Biochemist: The target is a phosphopantetheine-binding protein from Streptomyces: MSEPVDASMDTTDIENVVVQIWQSLLGLDGIGPDDNFFLLGGRSLTAMRVVTQVRDQIGVPVKLADIFRAPELRSFAELLGKRIAEHEQVVPRDSK

The starting binder is a nanobody, numbered sequentially: EVQLVESGGGLVQAGGSLRLSCVASGINIGNIRMAWYRQPPGNERDWVATIIGSVLLYADSVKGRFTVSRDNAKNTLYLQMNSLEPEDTATYYCWDPARDIWGQGTLVTVSS

Here is the predicted structure of the unmutated complex.
């Protein structure tokens, strides 16, 4: 069984975080889980701003390539959730 | 320059309540991922709760008893702990994952 930390972080919760980031940077509202970043008008500069904001707000490694490989909101949120879960698994013992 | 300072820990009877505070300086905590962790005596540090913007997440062991919240005007993260049990005894830490900054911790002791 997965640890409660991983089980507690619902994909829908991470989708809501991504919606807020994309809507702010694209100047849109009403973004849904099947929307594609590039079809919504996202371009390389805005994609790099997403990467920067994820690193600054959430603190996990994300690269520009991740948006190209996972351009739908749900897919990007799933990738992000996995990175958060991985980050939390390494925290307790080695942070000293 | 970024600092996190926890407070509000102490000795409390089982069934009681405490509110922990984490005052942040050098960064605005309004939209960033922040978390509470706890370390029971002689054990590993365990995840308690996470806040990301308006999204709230809790470990199963504290769900329904603990509430995380944030006061943006005071740049302070809170952990309201109700229905405390002896198993909640631990040093509680707040954490800023993006900067990998931890507070010094505040000790909570729950007696029978």
């Amino acid at each position: 069984m997965s640890e409660p930390v991983d089980a507690s972080m619902d994909t829908t919760d991470i989708e809501n975080v991504v919606v807020q980031i994309w809507q702010s940077l694209l100047g849109l509202d009403g973004i849904g889980p099947d929307d594609n970043f590039f079809l919504l008008g996202g371009r390389s500069l805005t994609a790099m701003r997403v990467v920067t904001q994820v690193r600054d707000q959430i603190g996990v490694p994300v690269k520009l390539a991740d948006i190209f490989r996972a351009p739908e909101l749900r897919s990007f949120a799933e990738l992000l959730g996995k990175r958060i879960a991985e980050h939390e698994q390494v925290v307790p013992r080695d942070s000293k | 320059e970024v600092q996190l300072v926890e407070s509000g820990g102490g000795l409390v009877q089982a069934g009681g309540s405490l509110r922990l505070s984490c005052v942040a300086s050098g960064i605005n905590i309004g939209n960033i991922r922040m978390a509470w962790y706890r370390q029971p005596p002689g054990n590993e540090r365990d995840w308690v709760a996470t806040i990301i913007g308006s999204v709230l997440l809790y470990a199963d062991s504290v769900k329904g008893r603990f509430t995380v919240s944030r006061d943006n005007a005071k740049n302070t993260l809170y952990l309201q702990m109700n229905s405390l049990e002896p198993e909640d005894t631990a040093t509680y830490y707040c954490w800023d994952p993006a900067r990998d900054i931890w507070g010094q911790g505040t000790l909570v002791t729950v007696s029978s």

Structural biologist: Every structure and every effect on binding here is computed rather than measured.

Biochemist: Take I52G/L57M/Y58D. In the binder's CDR2, Ile52 rests on target Val17, Leu57 touches target Met9, and Tyr58 has no steady partner. Before I order it, is it predicted to hurt binding?

Structural biologist: Yes, badly, and no reliable complex emerges. Glycine removes a hydrophobic contact, which may matter, but the three edits can't be separated. The starting design remains the parent sequence.

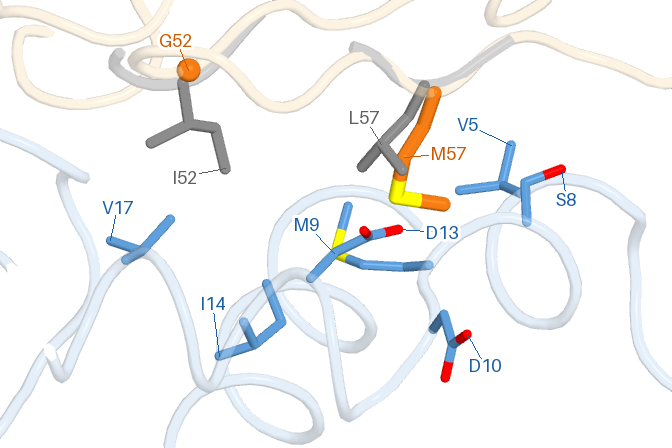
L57M and I52G overlaid on the parent's pose near target Met9 and Val17, with old side chains gray, new ones orange and target residues blue. Dashes in these pictures mark polar contacts in a single prediction; the text follows the consensus of the predictions, so the two can differ.

Biochemist: In N28T/I32K/L57F, the binder's CDR1 residue Asn28 has no lasting contact, Ile32 lies against target Gln57, and Leu57 meets target Met9. How does it stack up against the parent sequence?

Structural biologist: Far ahead in predicted binding, so all three edits carry forward. Thr28 stays unengaged, Lys32 hydrogen-bonds to the target's Asp56 backbone, and Phe57 covers target Met9, Asp13, Ile14 and Val17. The binder's Trp47 and Thr50 also reach Met9, and its Ser54 bonds to target Gln20, while its Arg99 releases Asp56. The ring plausibly fills a largely hydrophobic patch, though no edit is isolated here.

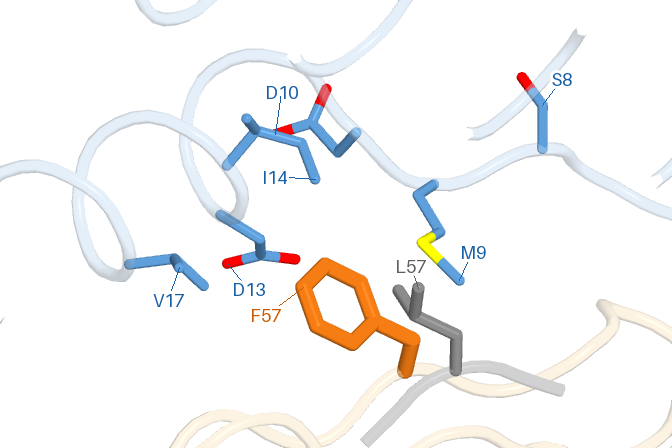
L57F beside target Met9, Asp13, Ile14 and Val17.

Biochemist: K32S/F57L/A98V replaces that lysine and that ring, plus the binder's CDR3 residue Ala98, which only grazes target Arg55, Asp56, Ile58 and Gly59. Does it compromise predicted binding?

Structural biologist: No, it roughly matches the parent sequence, which we keep. Ser32 lies against target Gln57, Leu57 touches only Asp13, and Val98 settles onto Asp56, Ile58 and Gly59. A gain at one site may offset a loss at another.

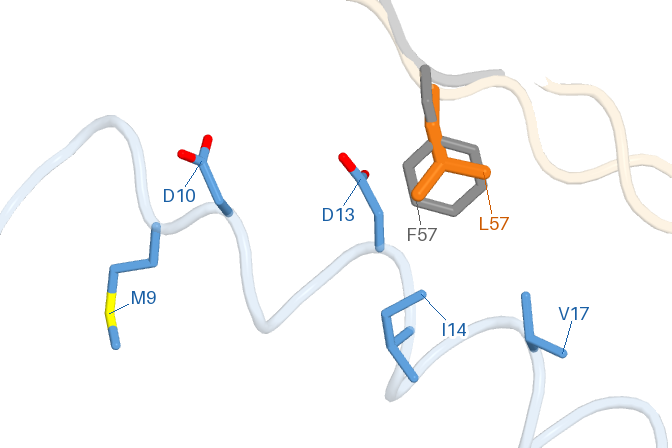
F57L with target Met9, Asp13, Ile14 and Val17.

Biochemist: T50A/S54A/F57P changes the binder's Thr50, which touches target Met9, Ser54, bonded to target Gln20, and Phe57 on its patch. Would it make the binder better?

Structural biologist: Probably not; it looks far worse, with no dependable binding mode predicted. A ring and two hydroxyls disappear together, and proline may distort the backbone, so the blame is uncertain.

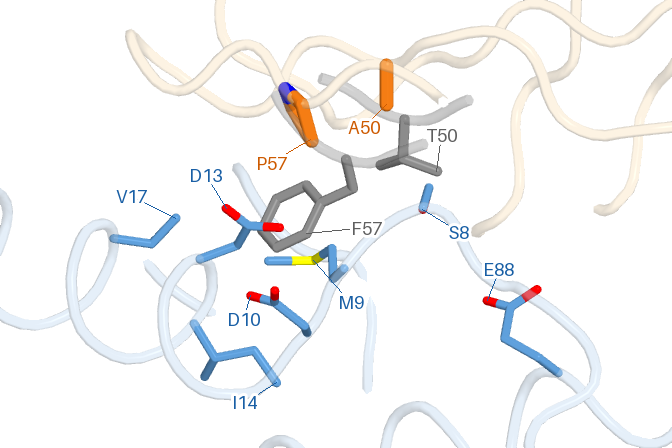
F57P and T50A near target Met9, Ile14 and Val17.

Biochemist: F57V alone swaps the binder's ring over target Met9, Asp13, Ile14 and Val17 for valine. True or false: it's predicted to bind less tightly than the parent sequence.

Structural biologist: True, much less tightly. Valine keeps Met9 and Asp13 but misses the other two. The binder's Trp47 and Thr50 lose Met9, and its Ile52 trades target Ile58 for Met9 and Gln57. Valine seems too short to span the patch, hydrophobic though it is.

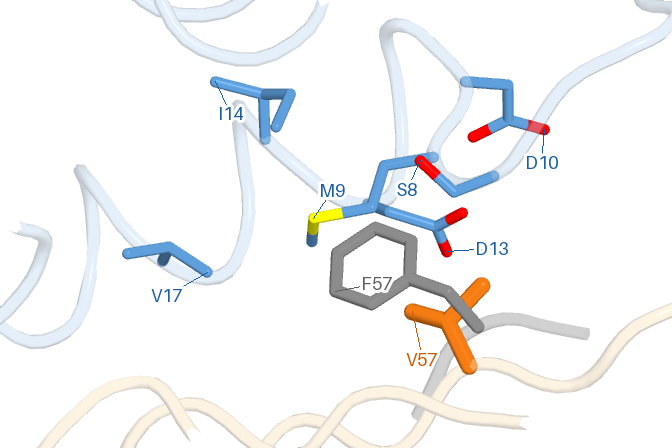
F57V alongside target Met9, Asp13, Ile14 and Val17.

Biochemist: Now A98V by itself, where the binder's alanine skims target Arg55, Asp56, Ile58 and Gly59. Before it goes on the order sheet, should I expect binding to suffer?

Structural biologist: No, it's predicted to help, and it joins the parent sequence. Val98 fits against target Asp56, Ile58 and Gly59, probably because two extra methyl groups close a small gap. The binder's Lys32 loses its bond to the Asp56 backbone, so that bond appears dispensable.

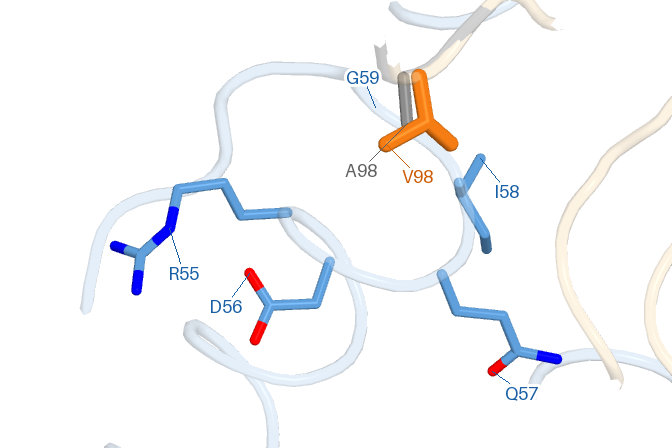
A98V next to target Asp56, Ile58 and Gly59.

Biochemist: With R33I, the binder's CDR1 residue Arg33 goes. It pairs backbones with target Gln57, touches Ile58, hydrogen-bonds to that residue's backbone and to His87, and forms a salt bridge with Glu88. How does the variant compare?

Structural biologist: Far behind the parent sequence, and the prediction finds no convincing pose. Isoleucine has neither the charge nor the side-chain donors for that network, which likely explains it.

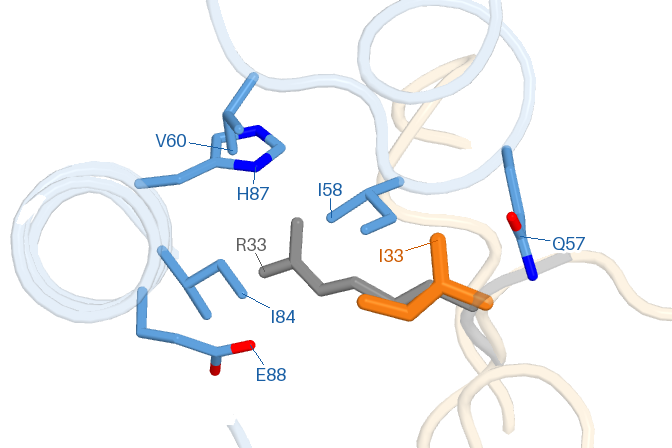
R33I superimposed on the parent's pose, with target Ile58, His87 and Glu88.

Biochemist: In N31L/I52F/W95H, the binder's Asn31 touches target Gln57 and makes a backbone hydrogen bond with it. Ile52 contacts target Val17 and Ile58, and Trp95 in CDR3 contacts target His87 and Val91. Is binding compromised?

Structural biologist: Yes, severely in the prediction, which leaves the pose unresolved. Phenylalanine might crowd its site and histidine offers less surface than tryptophan, but any of the three could be responsible.

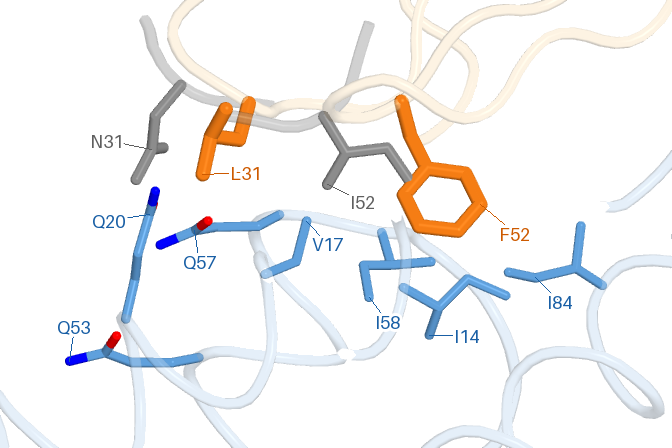
I52F and N31L near target Val17, Gln57 and Ile58.

Biochemist: N31S/I52F/R99D again changes the binder's Asn31, at target Gln57, and Ile52, at target Val17 and Ile58, along with its now unpartnered Arg99. Would that be an improvement?

Structural biologist: Probably not; predicted binding is far worse, without a credible complex. I52F is common to this candidate and the previous one, which makes crowding a suspect, but it never appears alone.

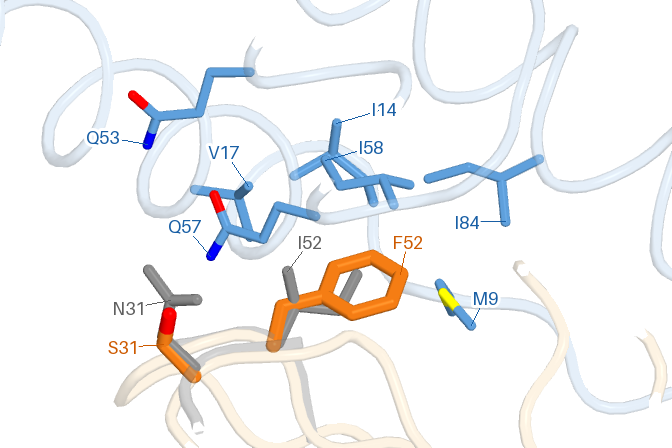
I52F and N31S placed on the parent's pose, with target Val17, Gln57 and Ile58.

Biochemist: R33K puts lysine where the binder's arginine links target Gln57, Ile58, His87 and Glu88. True or false: predicted binding is weaker than for the parent sequence.

Structural biologist: True, far weaker, and no trustworthy pose remains. Positive charge alone seems insufficient. Arginine's longer reach and flat guanidinium group probably let it serve several partners at once, as lysine's single amine can't.

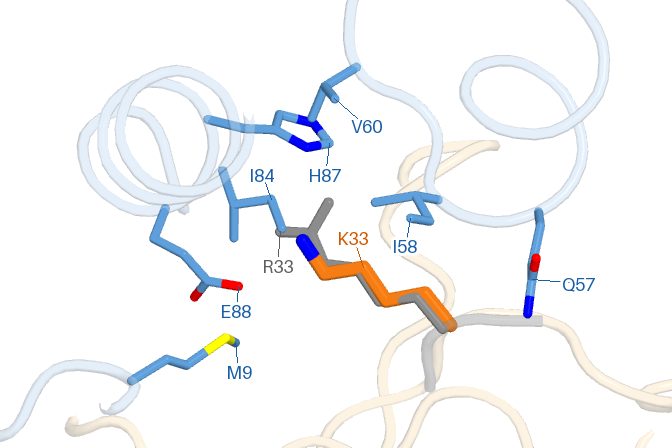
R33K overlaid on the parent's pose beside target Ile58, His87 and Glu88.

Biochemist: F57Y adds a hydroxyl to the binder's ring on target Met9, Asp13, Ile14 and Val17. If I order it, am I giving up predicted binding?

Structural biologist: Yes, it plainly suffers. Tyr57 hydrogen-bonds to target Glu88 but keeps only Met9 of the old patch, and the binder's Trp47 and Thr50 lose Met9. Its Tyr37 shifts its bond to the Glu88 backbone, Lys32 regains Asp56, and Arg33 touches target Ile84. The hydroxyl may pull the ring away from packing that is worth more than these additions.

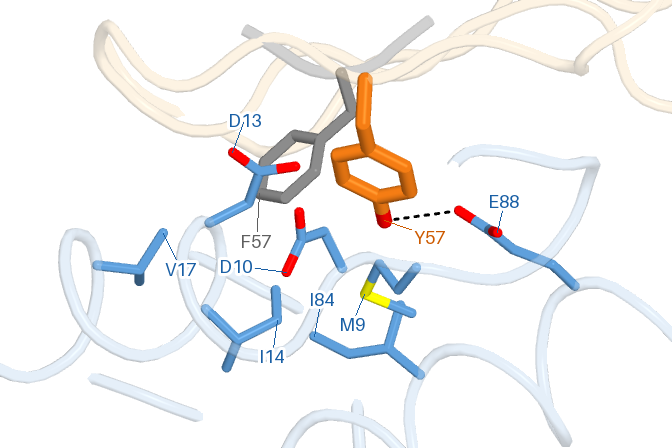
F57Y with target Met9, Ile14, Val17 and Glu88.

Biochemist: R33Q offers glutamine in place of the binder's arginine at target Gln57, Ile58, His87 and Glu88. Where does it stand against the parent sequence?

Structural biologist: Far behind in predicted binding, with no settled placement. Glutamine can donate hydrogen bonds, but it is shorter and neutral, so it presumably can't rebuild the network.

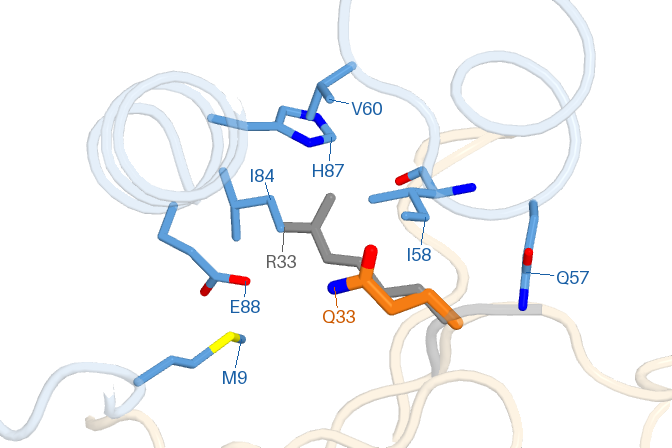
R33Q laid over the parent's pose near target Ile58, His87 and Glu88.

Biochemist: V98Y replaces the binder's valine against target Asp56, Ile58 and Gly59. Does it compromise binding?

Structural biologist: Yes, the predicted loss is large. Tyr98 touches target Arg55, Asp56 and Gly59 but not Ile58, while the binder's Lys32 bonds to the Asp56 backbone again. Valine beats both alanine and tyrosine, suggesting a small niche that a ring overshoots.

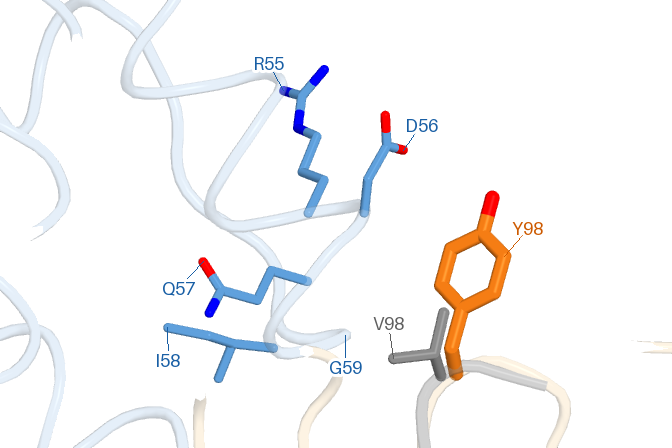
V98Y beside target Arg55, Asp56, Ile58 and Gly59.

Biochemist: K32L/R33T/T50L alters the binder's Lys32, just brushing target Asp56 and Gln57, Arg33 with its network around target Glu88, and Thr50 on target Met9. Would the binder be better?

Structural biologist: Probably not; it looks far worse, and the modelled complex is unreliable. Losing the arginine could be enough, judging by the single edits, so this says little about either leucine.

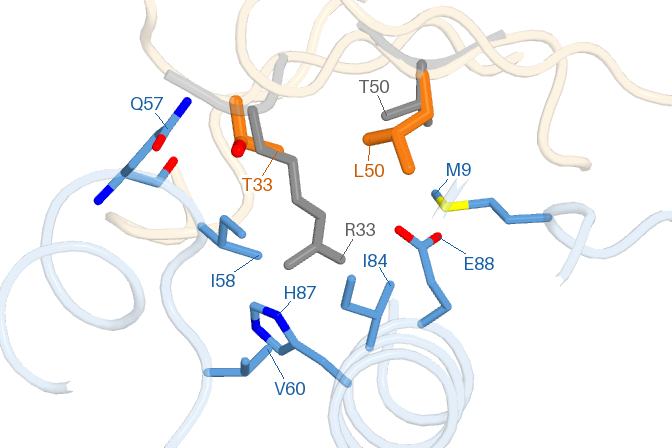
R33T and T50L set on the parent's pose, with target Met9, His87 and Glu88.

Biochemist: R33S/A59L/V98Y changes the binder's Arg33, bridged to target Glu88, Ala59, in faint contact with target Ala7, and Val98, on target Asp56, Ile58 and Gly59. True or false: it's expected to bind less tightly.

Structural biologist: True, by a wide margin, and without a believable pose. V98Y is already costly alone, and serine is unlikely to replace arginine's reach. The effect of A59L stays unknown.

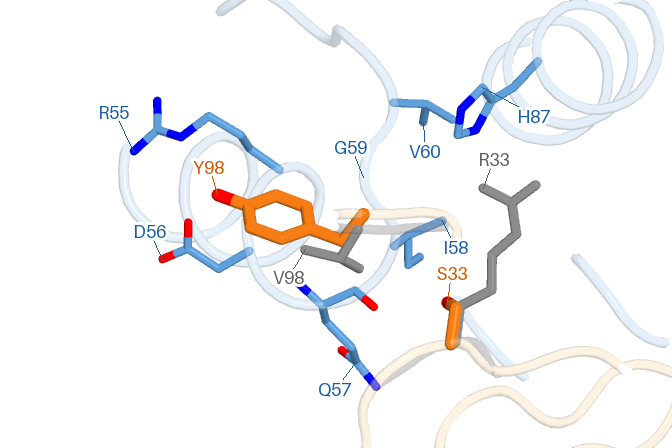
V98Y and R33S superimposed on the parent's pose near target Asp56, Ile58 and His87.

Biochemist: N31H/K32L/R33S covers three CDR1 neighbors: Asn31 on target Gln57, Lys32 grazing target Asp56 and Gln57, and Arg33 reaching target Ile58, His87 and Glu88. Before I order, does it hurt?

Structural biologist: Yes, predicted binding drops sharply and the pose becomes uncertain. The missing arginine is again the simplest explanation, although the other edits may contribute.

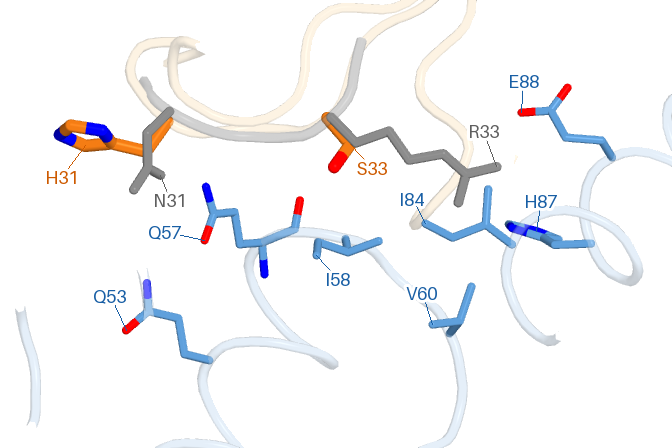
R33S and N31H overlaid on the parent's pose, with target Gln57, His87 and Glu88.

Biochemist: N31V changes only the binder's asparagine, with its packing and backbone hydrogen bond at target Gln57. How does it stack up?

Structural biologist: Plainly behind the parent sequence in the prediction. Val31 keeps both interactions, so the contacts don't explain the loss. A branched side chain may suit this loop less well, but that is conjecture.

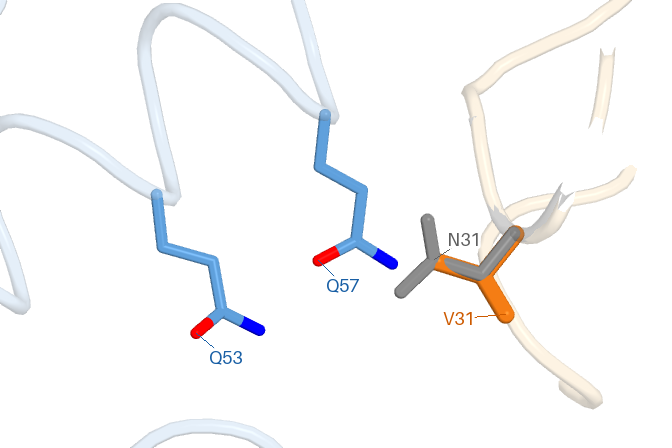
N31V near target Gln53 and Gln57.

Biochemist: G53S gives a side chain to the binder's CDR2 glycine, which lightly touches target Gln20 and Gln57. Is predicted binding compromised?

Structural biologist: No, it's about level, and the parent sequence stands. Ser53 hydrogen-bonds to target Gln20, but such a bond may do little more than replace one to water.

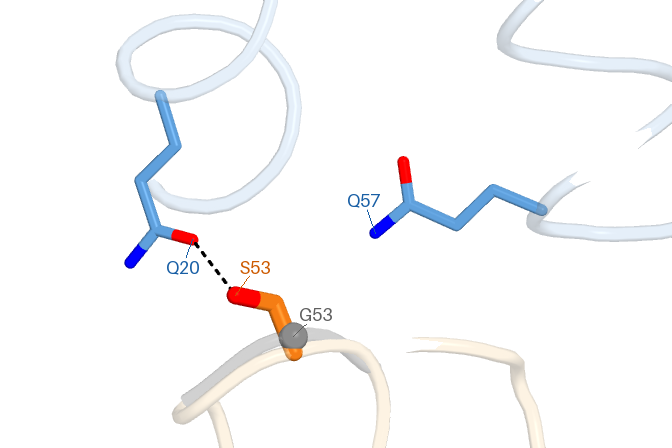
G53S with target Gln20 and Gln57.

Biochemist: Which design comes out best overall?

Structural biologist: The one carrying N28T/I32K/L57F/A98V, with a confidently modelled interface and predicted binding far better than the start: EVQLVESGGGLVQAGGSLRLSCVASGITIGNKRMAWYRQPPGNERDWVATIIGSVLFYADSVKGRFTVSRDNAKNTLYLQMNSLEPEDTATYYCWDPVRDIWGQGTLVTVSS

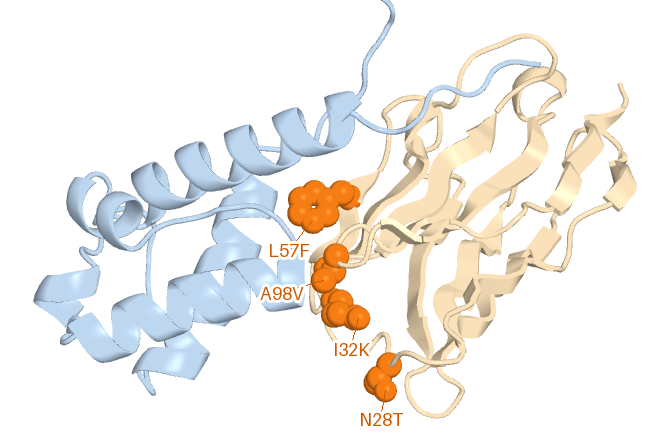
The whole final complex, target pale blue and binder pale orange, with side chains that differ from the start as orange spheres.

Biochemist: So what does this target want from a binder?

Structural biologist: The predictions favor three binder positions most clearly. Position 33 wants arginine, linking target Ile58, His87 and Glu88. Position 57 wants phenylalanine's broad, nonpolar face across target Met9, Asp13, Ile14 and Val17. Position 98 wants a compact hydrophobe, valine, against target Asp56, Ile58 and Gly59.

They also favor keeping the binder's Asn31 at target Gln57. Its Ile52 on target Val17 and Ile58, and Trp95 on target His87 and Val91, look worth retaining, though neither is edited alone. The framework supplies contacts whose importance is untested: Trp47 on target Met9, Tyr37 and Trp102 on target Val91, and Glu44 paired with target Arg93.

The predictions argue against replacing the binder's Arg33, even with lysine, against valine or tyrosine at 57, and against tyrosine's bulk at 98. They favor close-fitting packing around that arginine over an extra hydrogen bond that costs hydrophobic contact.